Designing a Nanobody Against a Phytoene/Squalene Synthase Family Protein

The target is a phytoene/squalene synthase family protein from Hyphomicrobiales, and the sequence used here may be just one domain of it. The site is mostly helical and joins stretches from the early and late parts of the chain. It offers alanines, leucines and threonines, with a few acidic side chains among them.

Target sequence: MTHSSEALDPYIRQIRDADGDAERAAVLLTAPVFTLMRWRDVFTQHCRRAVFDEGVIYLDTLAHTLGQVRHRGNLAGTMGMASATTTLLGIIDRAGA

Starting nanobody (VHH): QLQLVESGGGLVQAGGSLRLSCTASGSINLIGWFRQGPGKEREFVAYIILNIGFTYYADSVKGRFTISRDNAKNTLYLQMNSLKSEDTAVYYCAAYVFESGKLVQVWGKGTRVTVSS

A model of the two together, with the target as the first chain:
Amino acid sequence: MTHSSEALDPYIRQIRDADGDAERAAVLLTAPVFTLMRWRDVFTQHCRRAVFDEGVIYLDTLAHTLGQVRHRGNLAGTMGMASATTTLLGIIDRAGA
Amino acid sequence: QLQLVESGGGLVQAGGSLRLSCTASGSINLIGWFRQGPGKEREFVAYIILNIGFTYYADSVKGRFTISRDNAKNTLYLQMNSLKSEDTAVYYCAAYVFESGKLVQVWGKGTRVTVSS
């Protein structure tokens, strides 16, 4: 069941209506971090419904990384975040090729 | 219609430096540099993902190339240091954007970099 706030947020609408994992990955890589975390359960639910495990891993890794990065301020500096991000980039690049 | 325009290519001696620019006509978040050397397939060079501050480099350029952005000018840069003959290529910027709910890949026309011995 879709929340009314899901229908209003453009990134939630876009991942809901995505036709494939390349589009889902692009939403996760372009949406503001605040939006992804505010609606984490909603984004995760759409990824799970699509059997897009790489998206679930990205969201979990992002949430974990934010809990640990307060003194560095750089999300891209962790190995986990780098791995999850490059996995999504690979999905996008294969679809664009 | 998003347009990407590269500039800054040229002839440079091995060991030298060059800075490429990519100016976008609209907002971008997922953008990178690619290159195609003579007789080779187009290959990834560097990515920047602005929402998380992520930069990622191909192993062949890591430590020598730096991707960056000028927020005021909507311009992406590739600073290329310690250039080698194998860096000779046409360099492209490319972005992924959503148009009408669909993912679209947009490419610039490219800028030629020639590294002489």

Residues are numbered sequentially along each chain, not by an antibody scheme. All structures and effects on binding described here are computed predictions, not laboratory measurements. Each variant makes two changes to the best design so far and is compared with it. The changed residues always belong to the binder.

1. Q: Binder Asn29 rests on target Thr30 and hydrogen-bonds to its backbone, while binder Tyr47 lies against target Leu89 and hydrogen-bonds to Asp93. What does N29H/Y47N do? A: It ranks far worse, and the binder can no longer be placed reliably. Asparagine is probably too short to do the tyrosine's job, though the bulkier histidine may also contribute. The starting design stays.

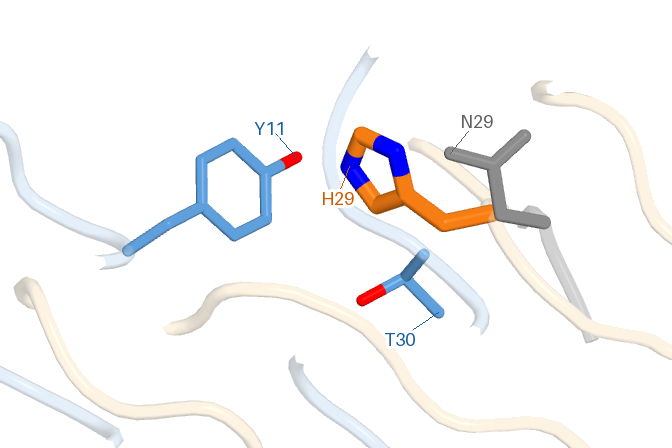
N29H near target Tyr11 and Thr30, with the old side chain gray, the new one orange and target residues blue. These views use one predicted model apiece and draw its polar contacts as dashes; the text follows the consensus of the predictions, so the two can differ.

2. Q: Binder Ile52 grazes a largely nonpolar target patch that includes Val33, Leu75 and Met81. Binder Tyr96 contacts target Ile92 and hydrogen-bonds to Asp93. How does I52D/Y96I fare? A: The predicted loss is large, with no dependable model of the complex. A charge beside nonpolar groups may be costly, as may giving up a bond to target Asp93, but this pair cannot separate the two.

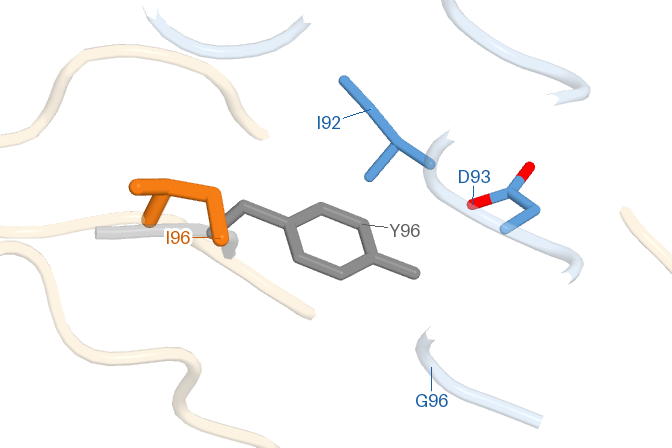
Y96I, laid onto the earlier design's pose, with target Ile92, Asp93 and Gly96.

3. Q: N29Y/Y47F puts a ring where the binder's asparagine meets target Thr30, and removes the hydroxyl from the tyrosine facing target Leu89 and Asp93. What follows? A: This variant ranks far worse, and its position on the target is uncertain. Phenylalanine cannot hydrogen-bond to the aspartate, and tyrosine may be too large for position 29. Either could account for the result.

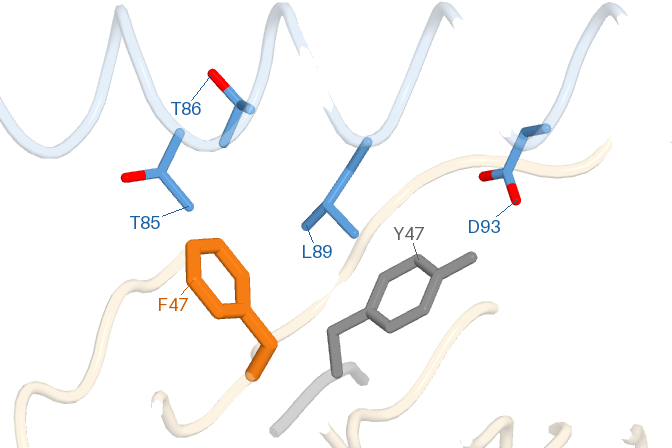
Y47F beside target Thr85, Thr86, Leu89 and Asp93.

4. Q: Binder Phe54 covers target Ala82, Thr85 and Thr86, and binder Gly101 just reaches target Gln14. What comes of F54L/G101R? A: A large predicted loss, without a trustworthy binding arrangement. Leucine keeps the nonpolar character but may cover this helix less well than a flat ring. Replacing glycine could also restrict the shapes its loop can take.

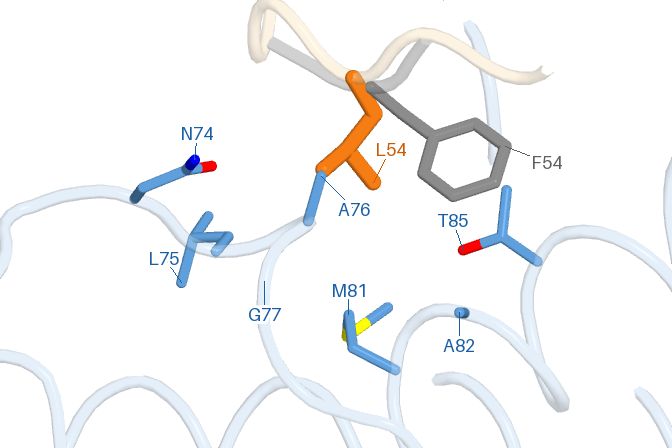
F54L, superimposed on the earlier design's pose, near target Ala76, Met81, Ala82 and Thr85.

5. Q: Y47V/K102N replaces the binder's tyrosine at target Leu89 and Asp93, along with a lysine that skims target Glu23. Where does it rank? A: It ranks worse, and the model settles on no clear placement. Valine offers neither the reach nor the hydroxyl of tyrosine, and removing a positive charge near a glutamate may add to the cost.

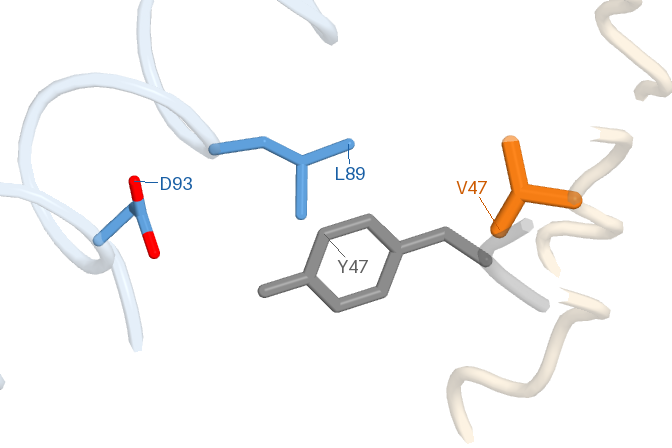
Y47V with target Leu89 and Asp93.

6. Q: Binder Phe54 sits on target Ala82, Thr85 and Thr86, and binder Tyr96 engages target Ile92 and Asp93. What is the effect of F54N/Y96V? A: It ranks far worse. The complex is too uncertain to yield contacts, but exchanging two rings for small side chains plausibly leaves much of this target helix uncovered.

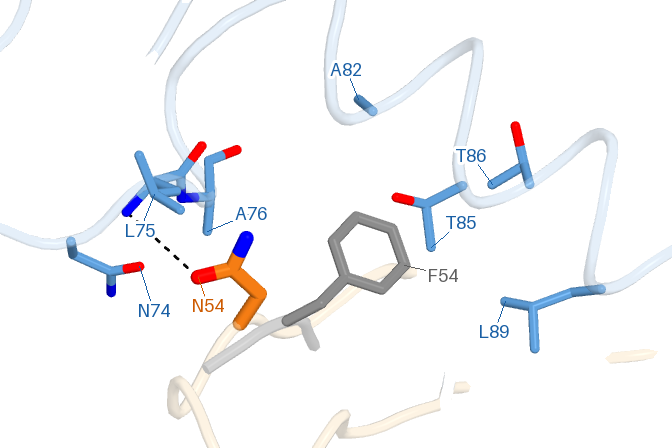
F54N near target Ala82, Thr85, Thr86 and Leu89.

7. Q: Binder Asn51 hydrogen-bonds to the target backbone at Leu29 and Ala31, while binder Gly101 lightly brushes target Gln14. What about N51Q/G101Y? A: This is a predicted loss. Gln51 now bonds to the target backbone at Ala31 and Val33, and Tyr101 leans on target Arg13. Among other shifts, binder Ile49 leaves target Leu89. The longer amide seems to move the hydrogen bonds along the chain and disturb nearby packing, although the new tyrosine could also be responsible.

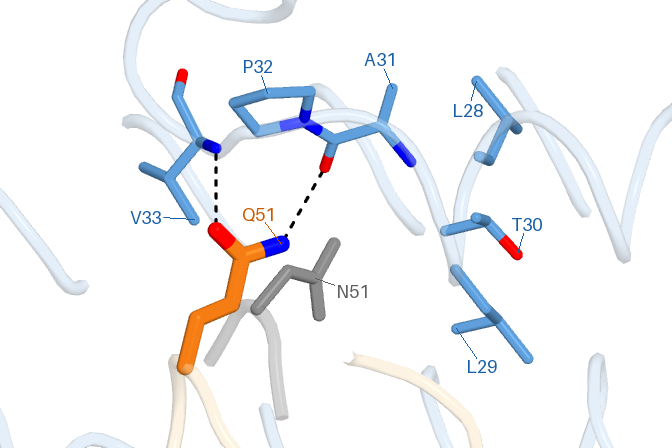
N51Q alongside the target stretch from Leu28 to Val33.

8. Q: Y47N/N51Y swaps two binder side chains, the tyrosine at target Leu89 and Asp93 and the asparagine bonded to the backbone of target Leu29 and Ala31. How does the swap compare? A: It ranks far worse, and no reliable pose emerges. The composition is unchanged, but each side chain probably has the wrong length and shape for the other's partners.

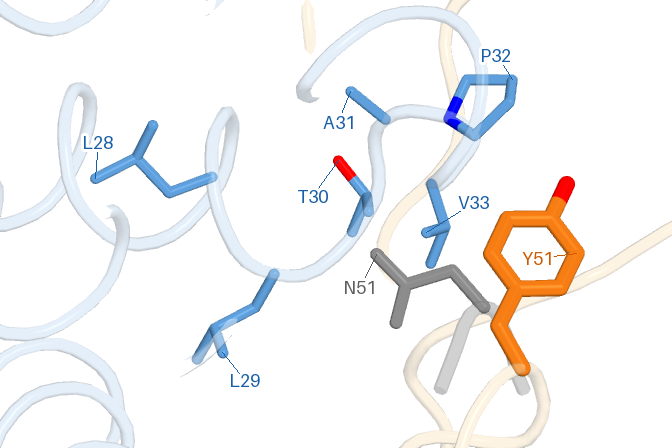
N51Y near target Leu29, Thr30, Ala31 and Pro32.

9. Q: Binder Ile49 spans target Leu29 and Leu89, and binder Ile52 sits at the edge of the target patch around Leu75 and Met81. What happens with I49T/I52D? A: The result is a large predicted loss, with the binder's placement unresolved. Both changes bring polar groups to a mostly greasy surface, where they would likely shed water without finding good partners in return.

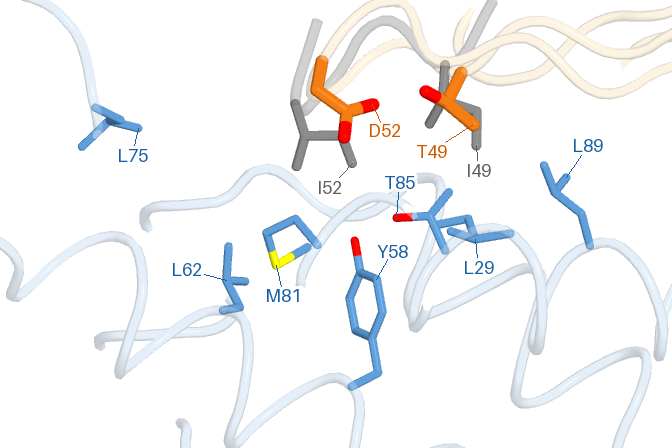
I49T and I52D among target Leu29, Tyr58, Leu75, Met81 and Leu89.

10. Q: Binder Tyr96 meets target Ile92 and Asp93, while binder Phe98 nestles against target Gln14, Glu23, Ala26 and Val27. How does Y96H/F98L do? A: It ranks far worse and gives no credible geometry to inspect. Histidine may fall short of the aspartate, and leucine may fill the space of the phenylalanine ring only partly.

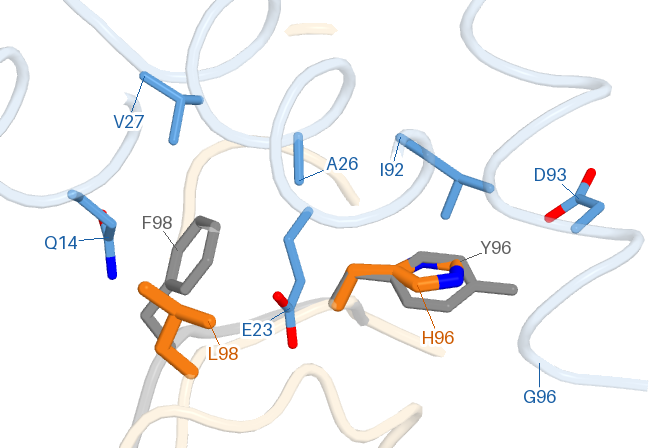
Y96H and F98L, overlaid on the earlier design's pose, with target Gln14, Glu23, Ala26, Val27, Ile92 and Asp93.

11. Q: N29Q/F54Y lengthens the binder's amide at target Thr30 and adds a hydroxyl to the ring over target Ala82, Thr85 and Thr86. What would you expect? A: The variant ranks worse. With the pose in doubt, contacts cannot explain why. Both changes are chemically mild, so one of these positions may have little room for an extra atom.

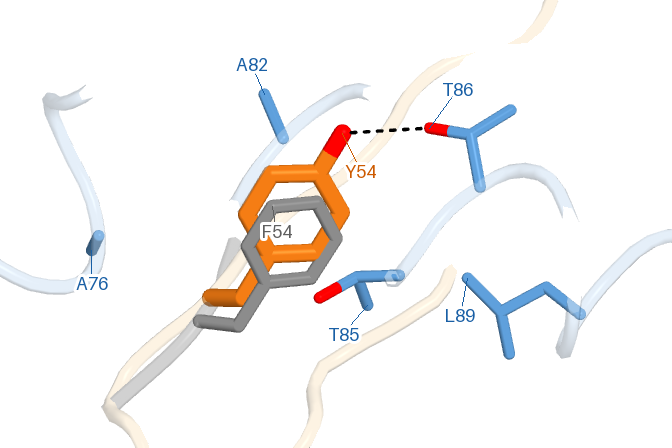
F54Y with target Ala76, Ala82, Thr85, Thr86 and Leu89.

12. Q: Binder Phe98 lies against target Gln14, Glu23, Ala26 and Val27, and binder Lys102 has only a glancing contact with target Glu23. What does F98Y/K102R bring? A: It brings a large predicted loss and no well-defined complex. Since arginine preserves the charge, a hydroxyl forced into a snug, partly nonpolar spot is the likelier cause, though it is not tested alone.

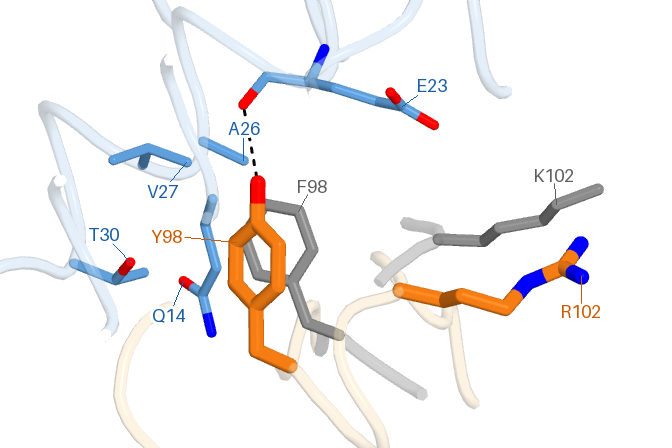
F98Y and K102R near target Gln14, Glu23, Ala26, Val27 and Thr30.

13. Q: Binder Gly53 lies just within reach of target Ala76, as binder Gln105 does of target Gly96. How does G53F/Q105R fare? A: It ranks better and becomes the best design so far. Arg105 forms a salt bridge with target Asp93, and also rests on target Ala97 and hydrogen-bonds to its backbone. Phe53 still only grazes target Ala76. The contacts suggest that the charge pairing matters more, but the changes arrive together and both are carried forward.

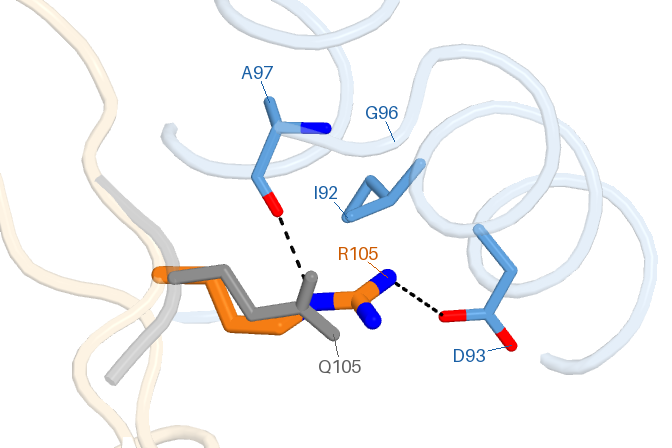
Q105R beside target Ile92, Asp93, Gly96 and Ala97.

14. Q: Binder Ile52 now rests on target Leu75, and binder Phe98 keeps its place at target Gln14, Glu23, Ala26 and Val27. What follows from I52Y/F98Q? A: A predicted loss. Tyr52 finds no stable contact, and Gln98 makes only a hydrogen bond to target Gln14. The binder shifts, gaining some packing elsewhere, but its Tyr47 loses target Asp93 and its Ile49 loses target Leu89. The new polar bond apparently does not repay the lost nonpolar fit.

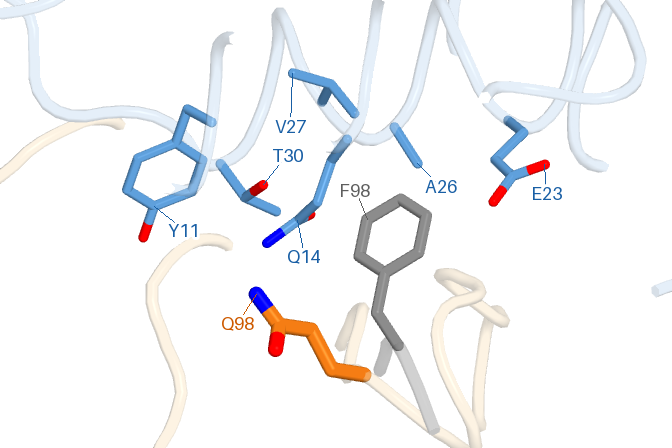
F98Q with target Tyr11, Gln14, Glu23, Ala26 and Val27.

15. Q: Binder Asn29 touches target Thr30. Binder Tyr96 contacts target Ile92 and Ala97, hydrogen-bonding to Asp93 and the Ala97 backbone. Where does N29T/Y96I land? A: It gives a predicted gain, and both changes are kept. Thr29 stays on target Thr30 and Ile96 on target Ile92, while binder Leu30 newly settles against target Leu29, Thr30 and Leu89. The compact side chains may let that leucine approach. Y96I is also part of variant 2's large loss, but here Ile52 is intact and Arg105 may make the tyrosine's bond to target Asp93 dispensable.

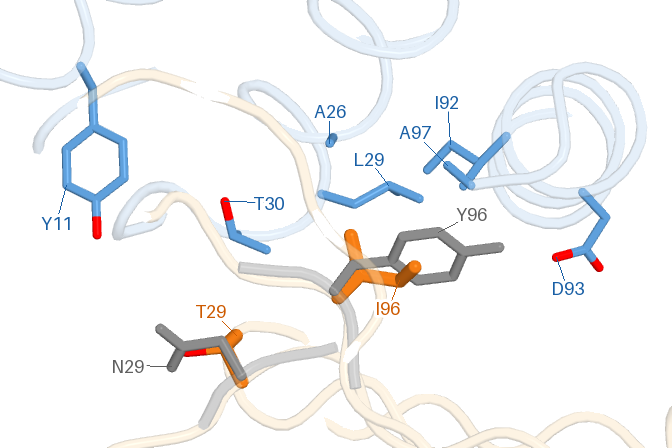
N29T and Y96I near target Leu29, Thr30, Ile92, Asp93 and Ala97.

16. Q: Binder Phe54 covers target Ala82, Thr85 and Thr86, while binder Lys102 now has no lasting target contact. What does F54S/K102R do? A: It ranks far worse. Ser54 has no steady partner, and Arg102 merely skims target Glu23. Binder Tyr56 takes up target Ala82 and Thr85, but binder Ile49 loses target Leu29, and the binder's Gly101 backbone loses a bond to target Gln14. The missing ring is the likely cost, which its neighbor seems unable to offset.

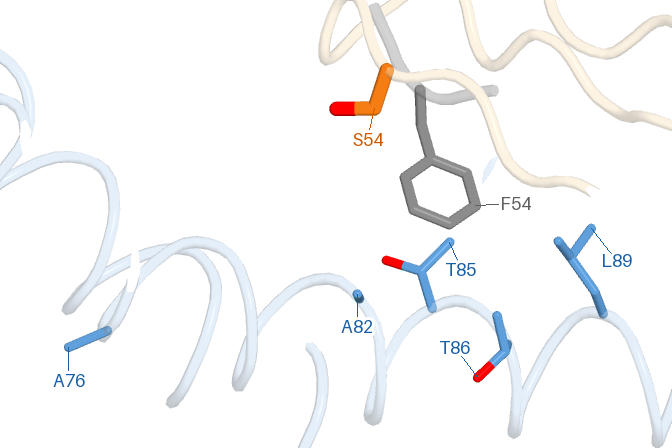
F54S beside target Ala76, Ala82, Thr85, Thr86 and Leu89.

17. Q: Binder Asn51 bonds to the backbone of target Leu29 and Ala31, and binder Phe54 lies across target Ala82, Thr85 and Thr86. How does N51S/F54T compare? A: The predicted loss is large. Ser51 keeps the bond to target Leu29 but not Ala31, and Thr54 makes no consistent contact. Farther away, binder Phe98, Gly101 and Leu103 also give up contacts. Both new side chains are probably too short for their sites.

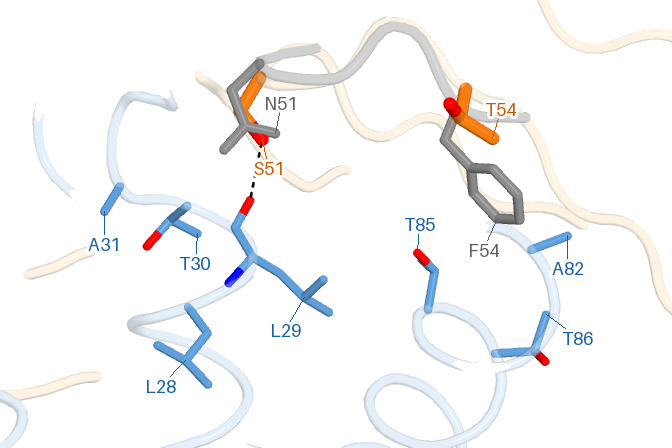
N51S and F54T with target Leu29, Ala31, Ala82, Thr85 and Thr86.

18. Q: Binder Lys102 has no regular partner, and binder Leu103 lies on target Ala22, Glu23, Ala26 and Ala97. What comes of K102R/L103M? A: It ranks better and is the new best design so far. Arg102 makes a salt bridge with target Glu23 and a hydrogen bond to the backbone of target Asp17. Met103 retains the leucine's contacts, and its backbone bonds to target Glu23. K102R also appears in two losing variants, so it may need both Phe54 and Phe98 in place, or help from the flexible methionine.

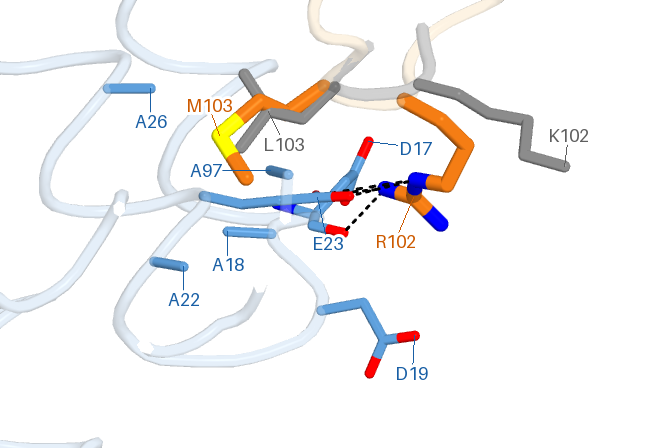
K102R and L103M near target Asp17, Ala22, Glu23, Ala26 and Ala97.

19. Q: Binder Ile52 touches target Leu75, and binder Phe98 fits against target Gln14, Glu23, Ala26 and Val27. What is the effect of I52M/F98I? A: The variant ranks far worse. Met52 contacts target Tyr58 instead, Ile98 no longer reaches target Glu23, and binder Arg102 loses its links to target Asp17 and Glu23. Nonpolar character alone seems insufficient, perhaps because the phenylalanine ring also helps position the loop that carries the arginine.

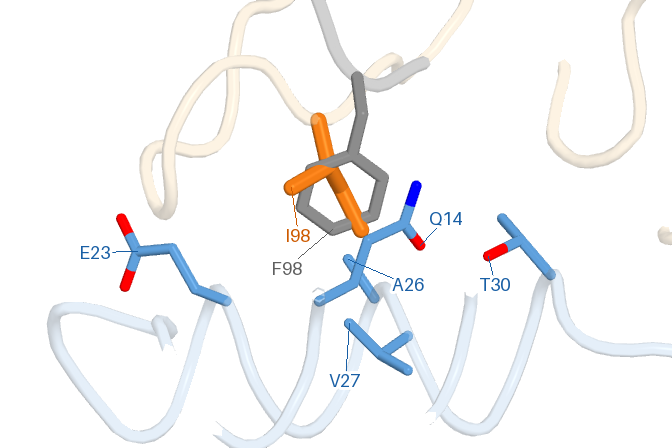
F98I with target Gln14, Glu23, Ala26, Val27 and Thr30.

The best design overall is variant 18, which carries N29T/G53F/Y96I/K102R/L103M/Q105R. It ranks far better than the starting design, and its interface is predicted with confidence.

Final sequence: QLQLVESGGGLVQAGGSLRLSCTASGSITLIGWFRQGPGKEREFVAYIILNIFFTYYADSVKGRFTISRDNAKNTLYLQMNSLKSEDTAVYYCAAIVFESGRMVRVWGKGTRVTVSS

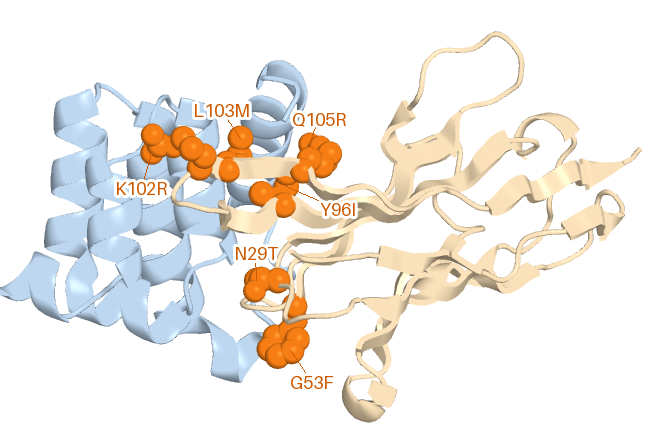
The whole final complex, with the target pale blue, the binder pale orange and side chains that differ from the start as orange spheres.

What does this target want from a binder? Because changes always come in pairs, the preferences of single positions are inferences. The predictions favor a closely fitted nonpolar center, with binder Phe54 over target Ala82, Thr85 and Thr86, and binder Phe98 against target Gln14, Glu23, Ala26 and Val27. Every variant that replaces either ring ranks worse, even with tyrosine. Aliphatic side chains complete the surface: binder Leu30 and Ile49 on target Leu29 and Leu89, Ile52 on target Leu75, Ile96 on target Ile92, and Met103 on target Ala22 and Ala26.

Around that center, the predictions favor polar groups of matching reach. Binder Tyr47 hydrogen-bonds to target Asp93, and binder Asn51 to the target backbone. Arginines at binder positions 102 and 105 pair with target Glu23 and Asp93. A compact threonine suits position 29, while contacts do not explain what Phe53 contributes, if anything.

The predictions disfavor small polar residues in place of the binder's Phe54 or Phe98, a negative charge at 52, bulk at 29 or 101, and replacement of Tyr47, Ile49 or Asn51. They favor keeping these anchors while adding nearby packing and positive charges that can reach the target's acidic side chains.